# Mutations in an antibody Fv against SdhE

The target was the FAD assembly factor SdhE from Pseudomonadota.

Target sequence (residues named without a prefix): MDDEIELRKLRWRCRRGMRELDQLLGRWLEQCWRQSPTHERALFLQLLDSEDDRLWRWFLGHEVPEDAGLADLIARIRALPD

Starting Fv (heavy chain H: and light chain L:, each numbered sequentially): VH: QVQLVESGGGVVQPGRSLRLSCAASGFTISKHNMHWVRQAPGKGLEWVAVIFYAGNIKYSVDSVKGRFTISRDNSKNTLFLQMNSLRAEDTAVYYCAKEGVTFGSPLGLDVWGQGTTVTVSS VL: QSVLTQPPSVSAAPGQKVTISCSGSSSLDDDFKVSWYQQLPGTAPKLLIYDNNKRPSGIPDRFSGSKSGTSTTLGITGLQTGDEADYYCGTRDYSLAQWVFGGGTKLTVL

This is the structural model for those sequences.
Amino acid sequence: MDDEIELRKLRWRCRRGMRELDQLLGRWLEQCWRQSPTHERALFLQLLDSEDDRLWRWFLGHEVPEDAGLADLIARIRALPD
Amino acid sequence: QVQLVESGGGVVQPGRSLRLSCAASGFTISKHNMHWVRQAPGKGLEWVAVIFYAGNIKYSVDSVKGRFTISRDNSKNTLFLQMNSLRAEDTAVYYCAKEGVTFGSPLGLDVWGQGTTVTVSS
Amino acid sequence: QSVLTQPPSVSAAPGQKVTISCSGSSSLDDDFKVSWYQQLPGTAPKLLIYDNNKRPSGIPDRFSGSKSGTSTTLGITGLQTGDEADYYCGTRDYSLAQWVFGGGTKLTVL
């Protein structure tokens, strides 16, 4: 499978319709996806499958996901430099 | 009111350049993927290029790669298409379009300008 | 080799129903999402349907969309003479890193 085709698909999937959410997801994708191990890529795909209102509450810190892997990934995404 | 207004079209000879502009109002251009789409006389729609909301991701149709460059100026809320090495087959009405999005669903190209005409003839 | 294939024309009488097909090539993901555009003579295109079957605000419910596998359909009921236009389907093609349109369908209301 061409990793570049998957990346192109994910670029559109990171577009959720909220400026801050779109920037957070897109930044992680461009900075981290290519060097991430398989399990971290799977967590990111799981994150993208989540409902937008829940993603927003998680990224605002108003709610913490039950899955510890997702919670850790969200924290790392929030911590990425611009 | 959400609006897109294209300008910069004209009649030019093959091999010359033009720069198209698309002024956006009623929304912030850097929050959206923005597109150029063209339509040759009597023909269908042909997608030309996109710039993503982040600004660093751009794609274009193969026939214009290396010749056309999509860009934007966020401070002026304006999209551009730099068209170099123009050919007769680039003759078309050029539209700019906003790629819409709502929670859970991509909207497609939800806002279009009225277009600007480019004619390339010898 | 069009990625999206539409019939070049369709026609029906006022008040009747018409459907316009849009078939995706095998190069597209099975779950590709289609949007439909209306272009009235001398005007810019206008979004009618997105995400296969959803209507933006202001589009009457006599316009509908559906998708089964690689085949998608725009349906128009209660045809009016003002519906005479060219209709385009469009989608993202991740293999080509492009947005793509079908060739367009001219609707004539007889």

All structures and binding outcomes here were predicted by computation, and none rested on an experimental measurement.

## Round 1: H:E99F

H:E99F gave a poorer predicted binder than the starting design, which remained the baseline. The CDR-H3 glutamate had formed a hydrogen bond with W12, on a target helix. A phenylalanine side chain cannot accept that bond in the same way and needs more room, which may explain why the mutant could not be placed reliably on SdhE.

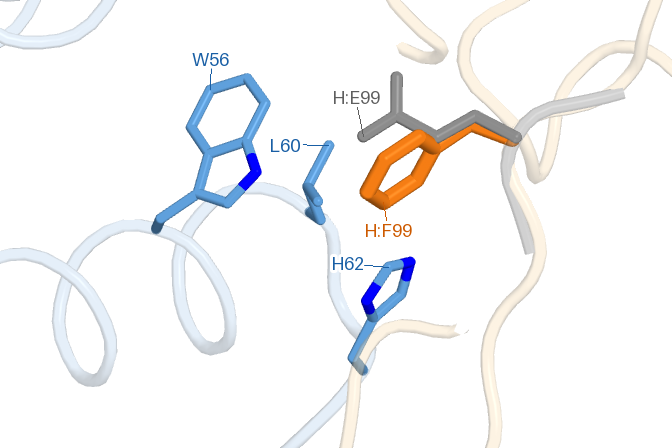
H:E99F, with the old binder laid onto the new pose, the old side chain in gray, the new one in orange, and target W56, L60 and H62 in blue. Dashes in these pictures mark polar contacts in a single prediction; the text goes by what most predictions agree on, which may be fewer bonds.

## Round 2: H:K31D

With H:K31D, the Fv was a better predicted binder and became the baseline. The CDR-H1 lysine had rested against target R19, bringing like charges together. Aspartate kept that contact and the backbone hydrogen bond to R15, and added a salt bridge with R19. Relief of charge repulsion was a plausible cause, although H:Y53 also gained contact with Q23, and H:I57 with E30.

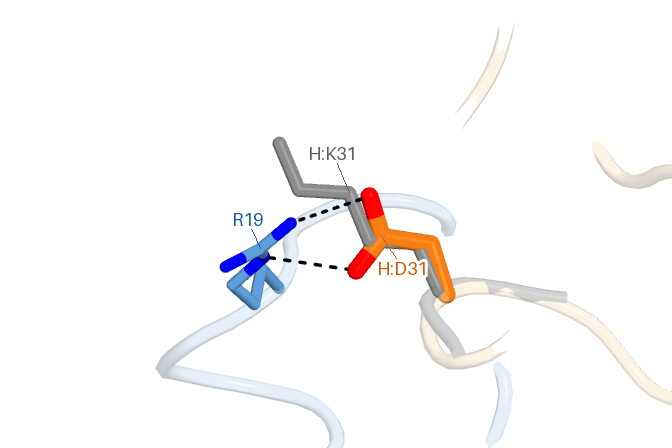
H:K31D beside target R19.

## Round 3: H:F52S

H:F52S produced a far poorer predicted binder and was dropped. In CDR-H2, the phenylalanine ring had lain against target R11 and W12. Serine is small and polar, and probably could not cover that surface. The mutant's position on the target was uncertain.

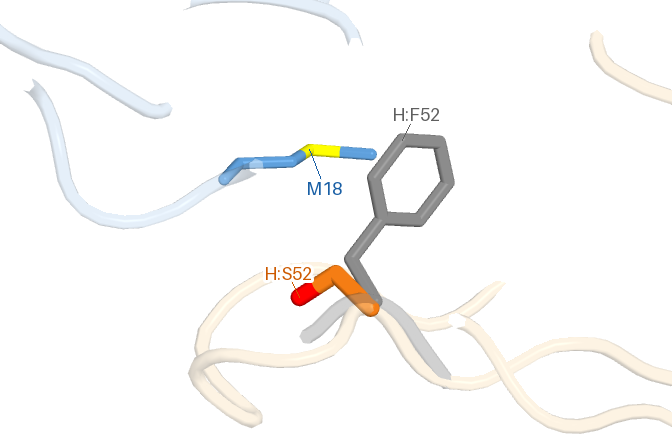
H:F52S near target M18, with the old binder laid onto the new pose.

## Round 4: L:A97P

A far poorer predicted binder resulted from L:A97P, so alanine stayed. This CDR-L3 residue had sat against target R8, whereas the proline variant had no dependable binding geometry. Proline restricts the backbone and removes its amide hydrogen, so it may have distorted the loop that also carried L:Y94 and L:S95.

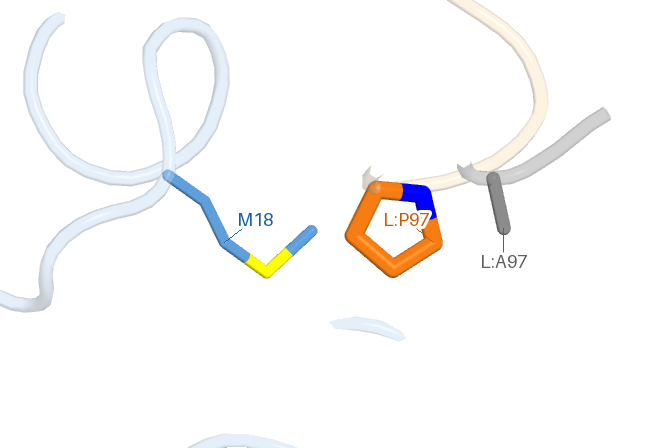
L:A97P near target M18, with the old binder superimposed on the new pose.

## Round 5: H:N56D

H:N56D left predicted binding about the same and was not carried forward. Both asparagine and aspartate only grazed target E30 from CDR-H2, perhaps too lightly for the added negative charge to matter. The contact between H:Y53 and Q23 disappeared without evident cost.

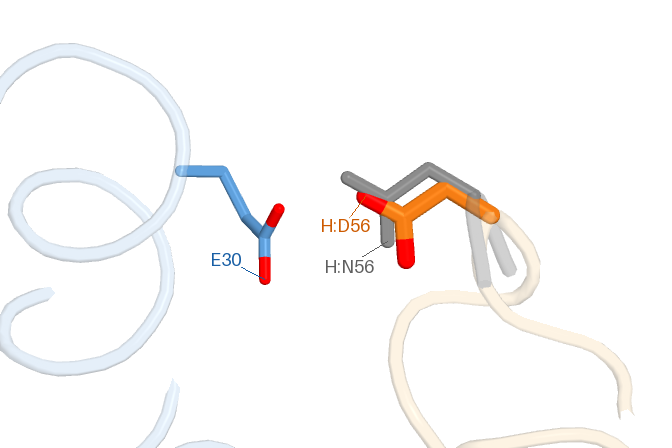
H:N56D beside target E30.

## Round 6: H:N33L

H:N33L made the Fv a much poorer predicted binder, and the baseline stood. The CDR-H1 asparagine had made only glancing contact with target W12 and R15, yet leucine left no trustworthy model of the complex. Such light contacts did not explain so large a loss, though the amide's shape or polarity may have mattered.

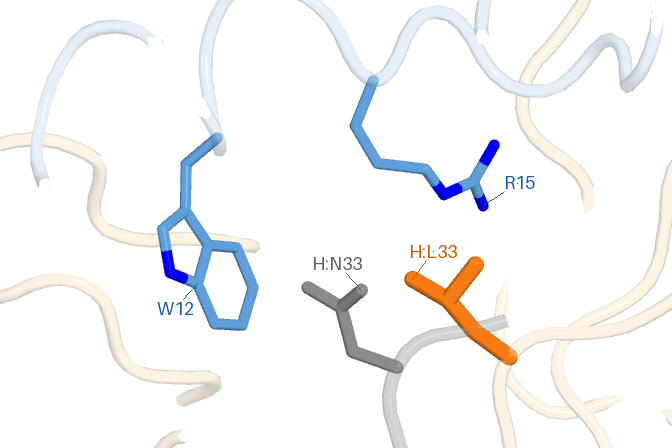
H:N33L with target W12 and R15.

## Round 7: H:Y59D/H:G100N

The pair H:Y59D/H:G100N yielded a far poorer predicted binder and was set aside. H:Y59 in CDR-H2 had hydrogen-bonded to target R11 and leaned on W12, while H:G100 in CDR-H3 had just brushed R15. The mutant could not be positioned with confidence. Losing the aromatic ring or crowding the glycine site could have been responsible, but neither mutation was tested alone.

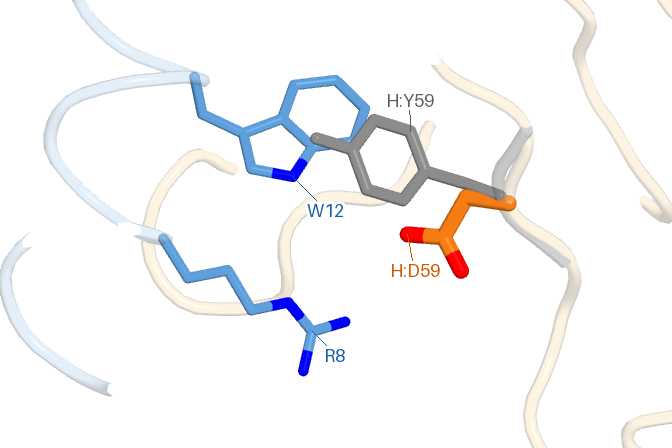
H:Y59D with target R8 and W12, the old binder laid onto the new pose.

## Round 8: L:R92I

L:R92I made a far better predicted binder, which became the baseline and retained H:D31. Both side chains at this CDR-L3 position lay against target W12. Isoleucine offered the indole ring a nonpolar partner and removed a positive charge near a helix bearing R8, K9 and R11. Either effect could have contributed. The contacts alone did not explain the gain, since their only change was that H:Y53 lost touch with Q23.

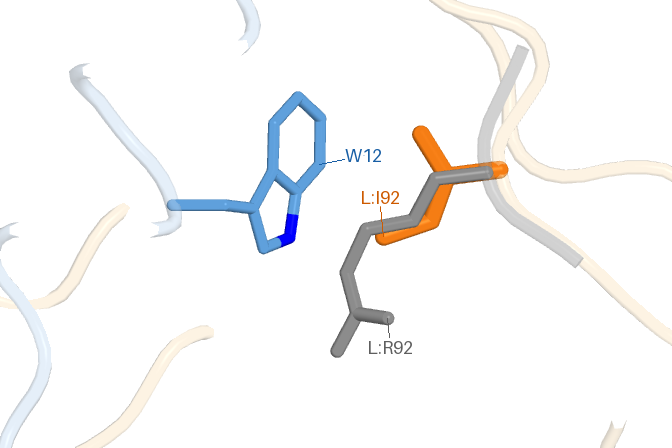
L:R92I beside target W12.

## Round 9: H:N33I

The H:N33I variant was a far poorer predicted binder and was discarded. Like leucine, isoleucine at this site near target W12 and R15 left the binding mode unresolved. The similar results suggested that the position needed a compact polar group rather than a branched hydrocarbon.

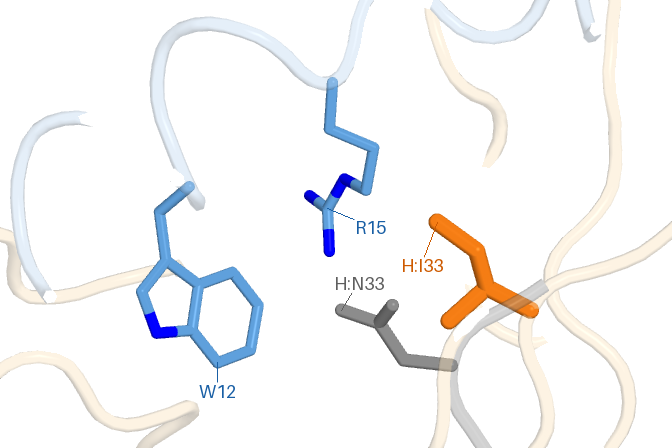
H:N33I with target W12 and R15.

## Round 10: H:F52Y

H:F52Y gave a much poorer predicted binder, so phenylalanine stayed. Tyrosine still met target R11 and W12, but H:Y53 lost its hydrogen bond to the D22 backbone and H:Y59 lost contact with W12. New contacts of H:F103 with R16 and H:P106 with W12 did not compensate, nor did a salt bridge from L:D31 to K9. The extra hydroxyl may have disturbed a close fit around CDR-H2.

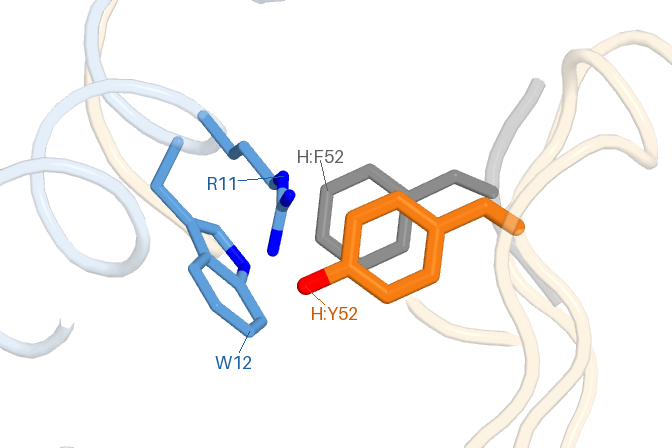
H:F52Y with target R11 and W12.

## Round 11: H:V101W/L:Y94D

Together, H:V101W/L:Y94D made a far poorer predicted binder, and neither was kept. H:V101 in CDR-H3 had rested on target loop residues R15 and R16. L:Y94 in CDR-L3 had covered R8, K9 and W12, with a backbone hydrogen bond to R8. No reliable arrangement emerged for the mutant. Excess bulk at the first site, loss of the ring at the second, or both could have accounted for this.

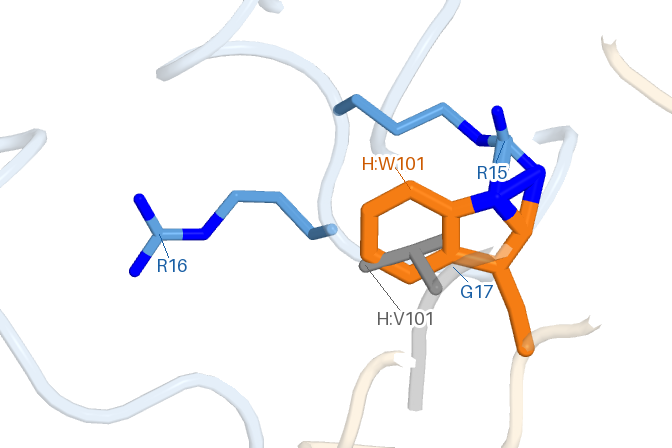
H:V101W with target R15, R16 and G17.

## Round 12: H:D31Q/H:A54N

H:D31Q/H:A54N yielded a better predicted binder, and both mutations entered the baseline. Glutamine stayed against target R19 but gave up the salt bridge and the backbone hydrogen bond to R15. Position H:54, in CDR-H2, had no consistent target contact before or after. These contacts did not explain the improvement, and neither mutation could be credited separately. The R19 salt bridge was evidently dispensable in this combination.

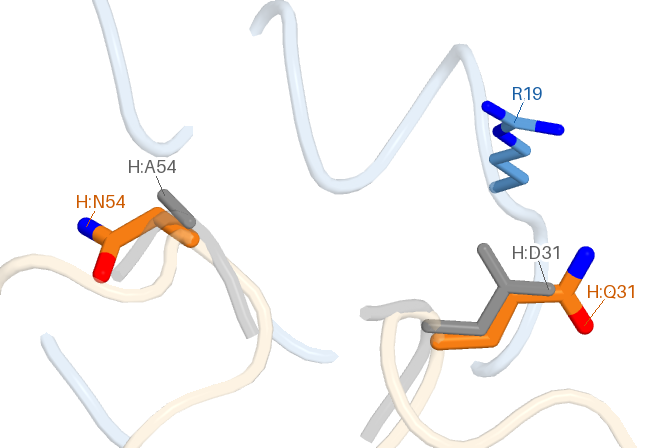
H:D31Q/H:A54N with target R19.

## Round 13: H:G104Y

With H:G104Y, the Fv was a poorer predicted binder, so glycine was retained. This CDR-H3 residue had made a backbone hydrogen bond to target D52, whereas tyrosine lay against D49 and hydrogen-bonded to it. H:H32 gained contact with R15 and H:F103 with D52, but H:E99 lost its backbone hydrogen bond to R15. Accommodating the ring probably shifted the loop at the expense of its backbone interactions.

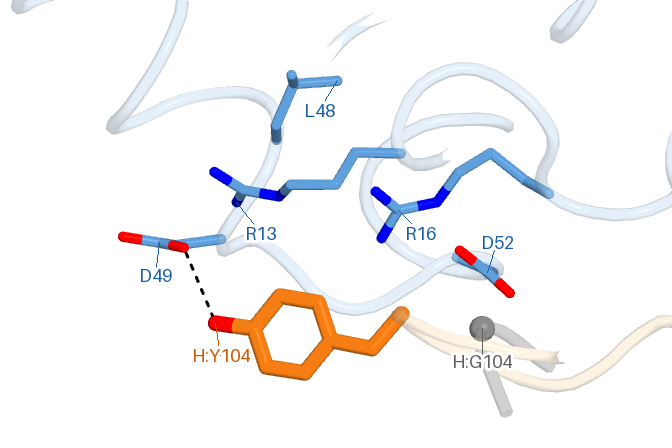
H:G104Y among target R13, R16, L48, D49 and D52.

## Round 14: H:I57K/L:Y94Q

A far poorer predicted binder came from H:I57K/L:Y94Q, leaving the baseline unchanged. H:I57 in CDR-H2 had contacted target R11 and E30, and L:Y94 had spanned R8, K9 and W12. The mutant's placement was doubtful. Lysine may have been repelled by R11, and glutamine lacked tyrosine's broad ring, but the effects could not be separated.

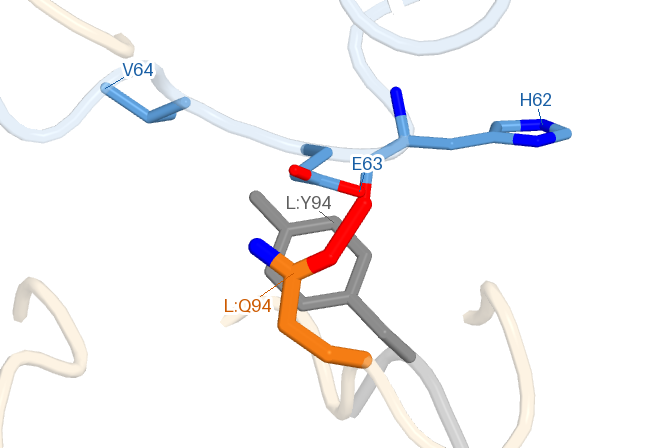
L:Y94Q near target H62, E63 and V64, with the old binder overlaid on the new pose.

## Round 15: H:V101D/L:D29E

The H:V101D/L:D29E variant was a poorer predicted binder and was not kept. Aspartate at H:101 touched target G17 in place of R15 and R16. H:E99 lost its backbone hydrogen bond to R15, while H:F103 gained contact with D52. In CDR-L1, glutamate preserved the contact and salt bridge with K9. The visible changes thus centered on CDR-H3, although a cost from the longer light-chain residue could not be excluded.

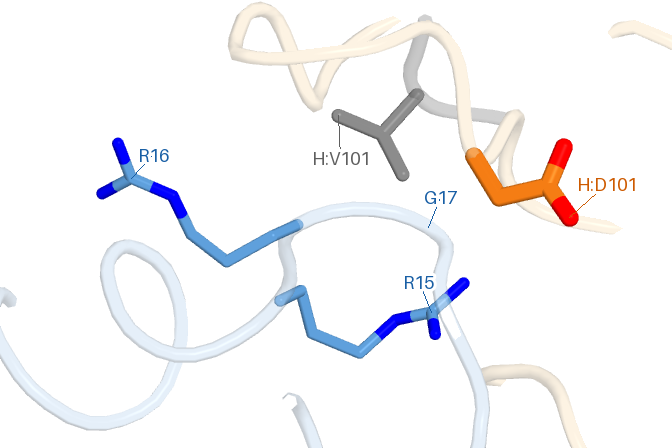
H:V101D with target R15, R16 and G17.

## Round 16: L:Y94W

L:Y94W resulted in a much poorer predicted binder, and tyrosine stayed. Tryptophan still covered target R8, K9 and W12, but the backbone hydrogen bond to R8 was gone. Added contacts of H:V101 with G17 and H:F103 with D52 did not make up the difference. The larger ring may have displaced the CDR-L3 backbone, suggesting that aromatic character alone was insufficient.

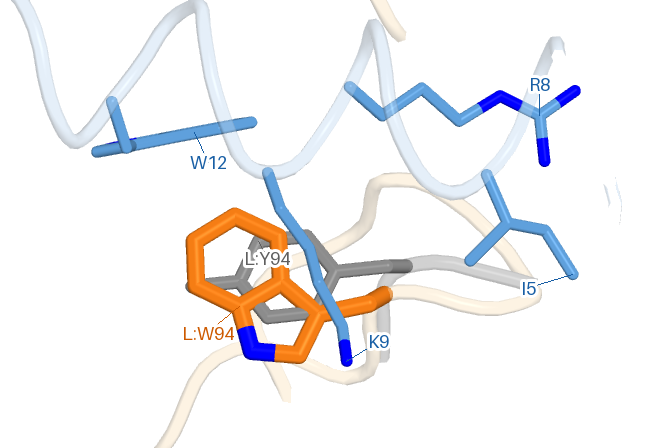
L:Y94W with target I5, R8, K9 and W12.

## Round 17: H:F103W/L:A97E

Combining H:F103W/L:A97E gave a far poorer predicted binder, which was dropped. In CDR-H3, phenylalanine had only skimmed target R16 and D52, whereas tryptophan settled against D52 and D53. Glutamate at L:97 kept the R8 contact and added a salt bridge to it. These apparently favorable contacts did not explain the loss. Crowding or the cost of stripping water from a charged group might have outweighed them.

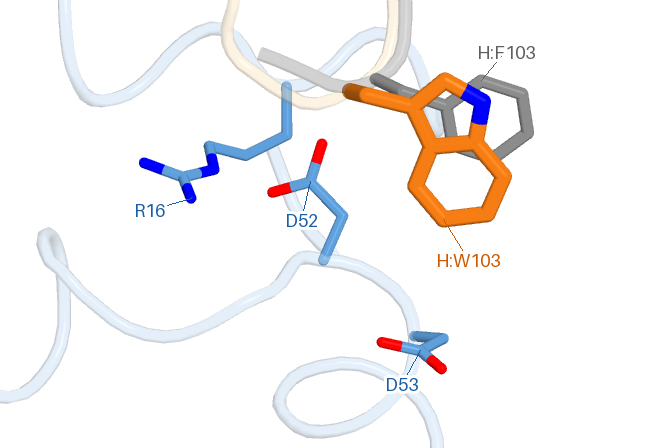
H:F103W with target R16, D52 and D53.

## Round 18: H:Y53G

H:Y53G left the Fv a poorer predicted binder and was not adopted. The CDR-H2 tyrosine had lain against target R15 and D22 and hydrogen-bonded to the D22 backbone, while glycine scarcely reached R15. H:N33 gained a hydrogen bond to R15, but H:E99 lost its backbone bond to that residue. The ring probably helped hold the interface around R15 together.

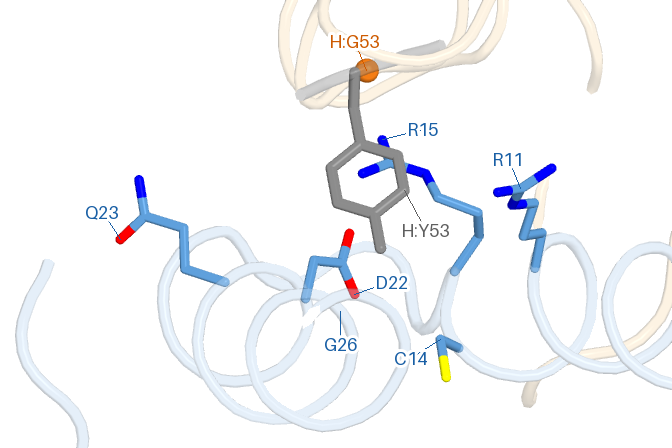
H:Y53G among target R11, C14, R15, D22, Q23 and G26.

## The design carrying H:K31Q/H:A54N/L:R92I

The baseline from round 12 was the best design overall. It was a far better predicted binder than the start, with a confidently modelled interface.

Its sequence: VH: QVQLVESGGGVVQPGRSLRLSCAASGFTISQHNMHWVRQAPGKGLEWVAVIFYNGNIKYSVDSVKGRFTISRDNSKNTLFLQMNSLRAEDTAVYYCAKEGVTFGSPLGLDVWGQGTTVTVSS VL: QSVLTQPPSVSAAPGQKVTISCSGSSSLDDDFKVSWYQQLPGTAPKLLIYDNNKRPSGIPDRFSGSKSGTSTTLGITGLQTGDEADYYCGTIDYSLAQWVFGGGTKLTVL

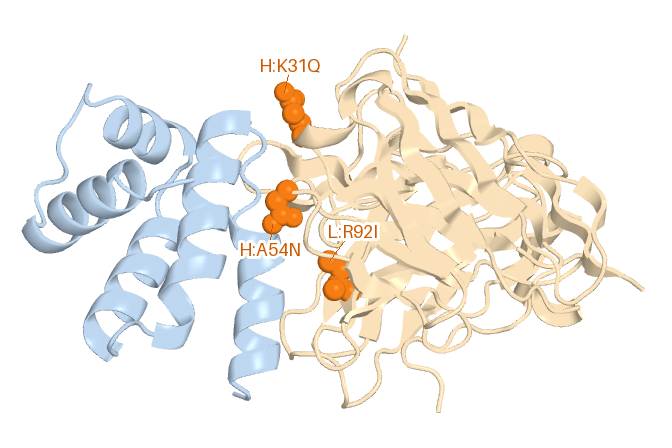
The whole complex, with SdhE in pale blue, the Fv in pale orange, and the side chains that differ from the start as orange spheres.

## What the predictions favored against SdhE

The modelled site centered on W12 and the basic residues around it. The predictions favored surrounding W12 with phenylalanine at H:52, tyrosine at L:94 and nonpolar isoleucine at L:92. They also favored glutamate at H:99, which hydrogen-bonded to W12 and, in the best design, formed a salt bridge with R15. Near R15, polar asparagine at H:33 and tyrosine at H:53 were preferred, while glycine at H:104 suited the backbone bond to D52. Opposite R19, aspartate at H:31, or glutamine together with H:N54, ranked above lysine.

H:I57, H:Y59, H:V101 and acidic L:D29 also carried contacts, although they were mutated only in pairs and their individual needs remained uncertain. L:S95 and the small L:A97 helped hold R8.

The predictions argued against positive charge at H:31 and L:92, branched hydrocarbons at H:33, proline at L:97, and larger side chains at H:52, H:104 and L:94. Extra contacts or salt bridges did not reliably improve predicted binding, and several variants that gained them while losing hydrogen bonds involving the backbone ranked lower.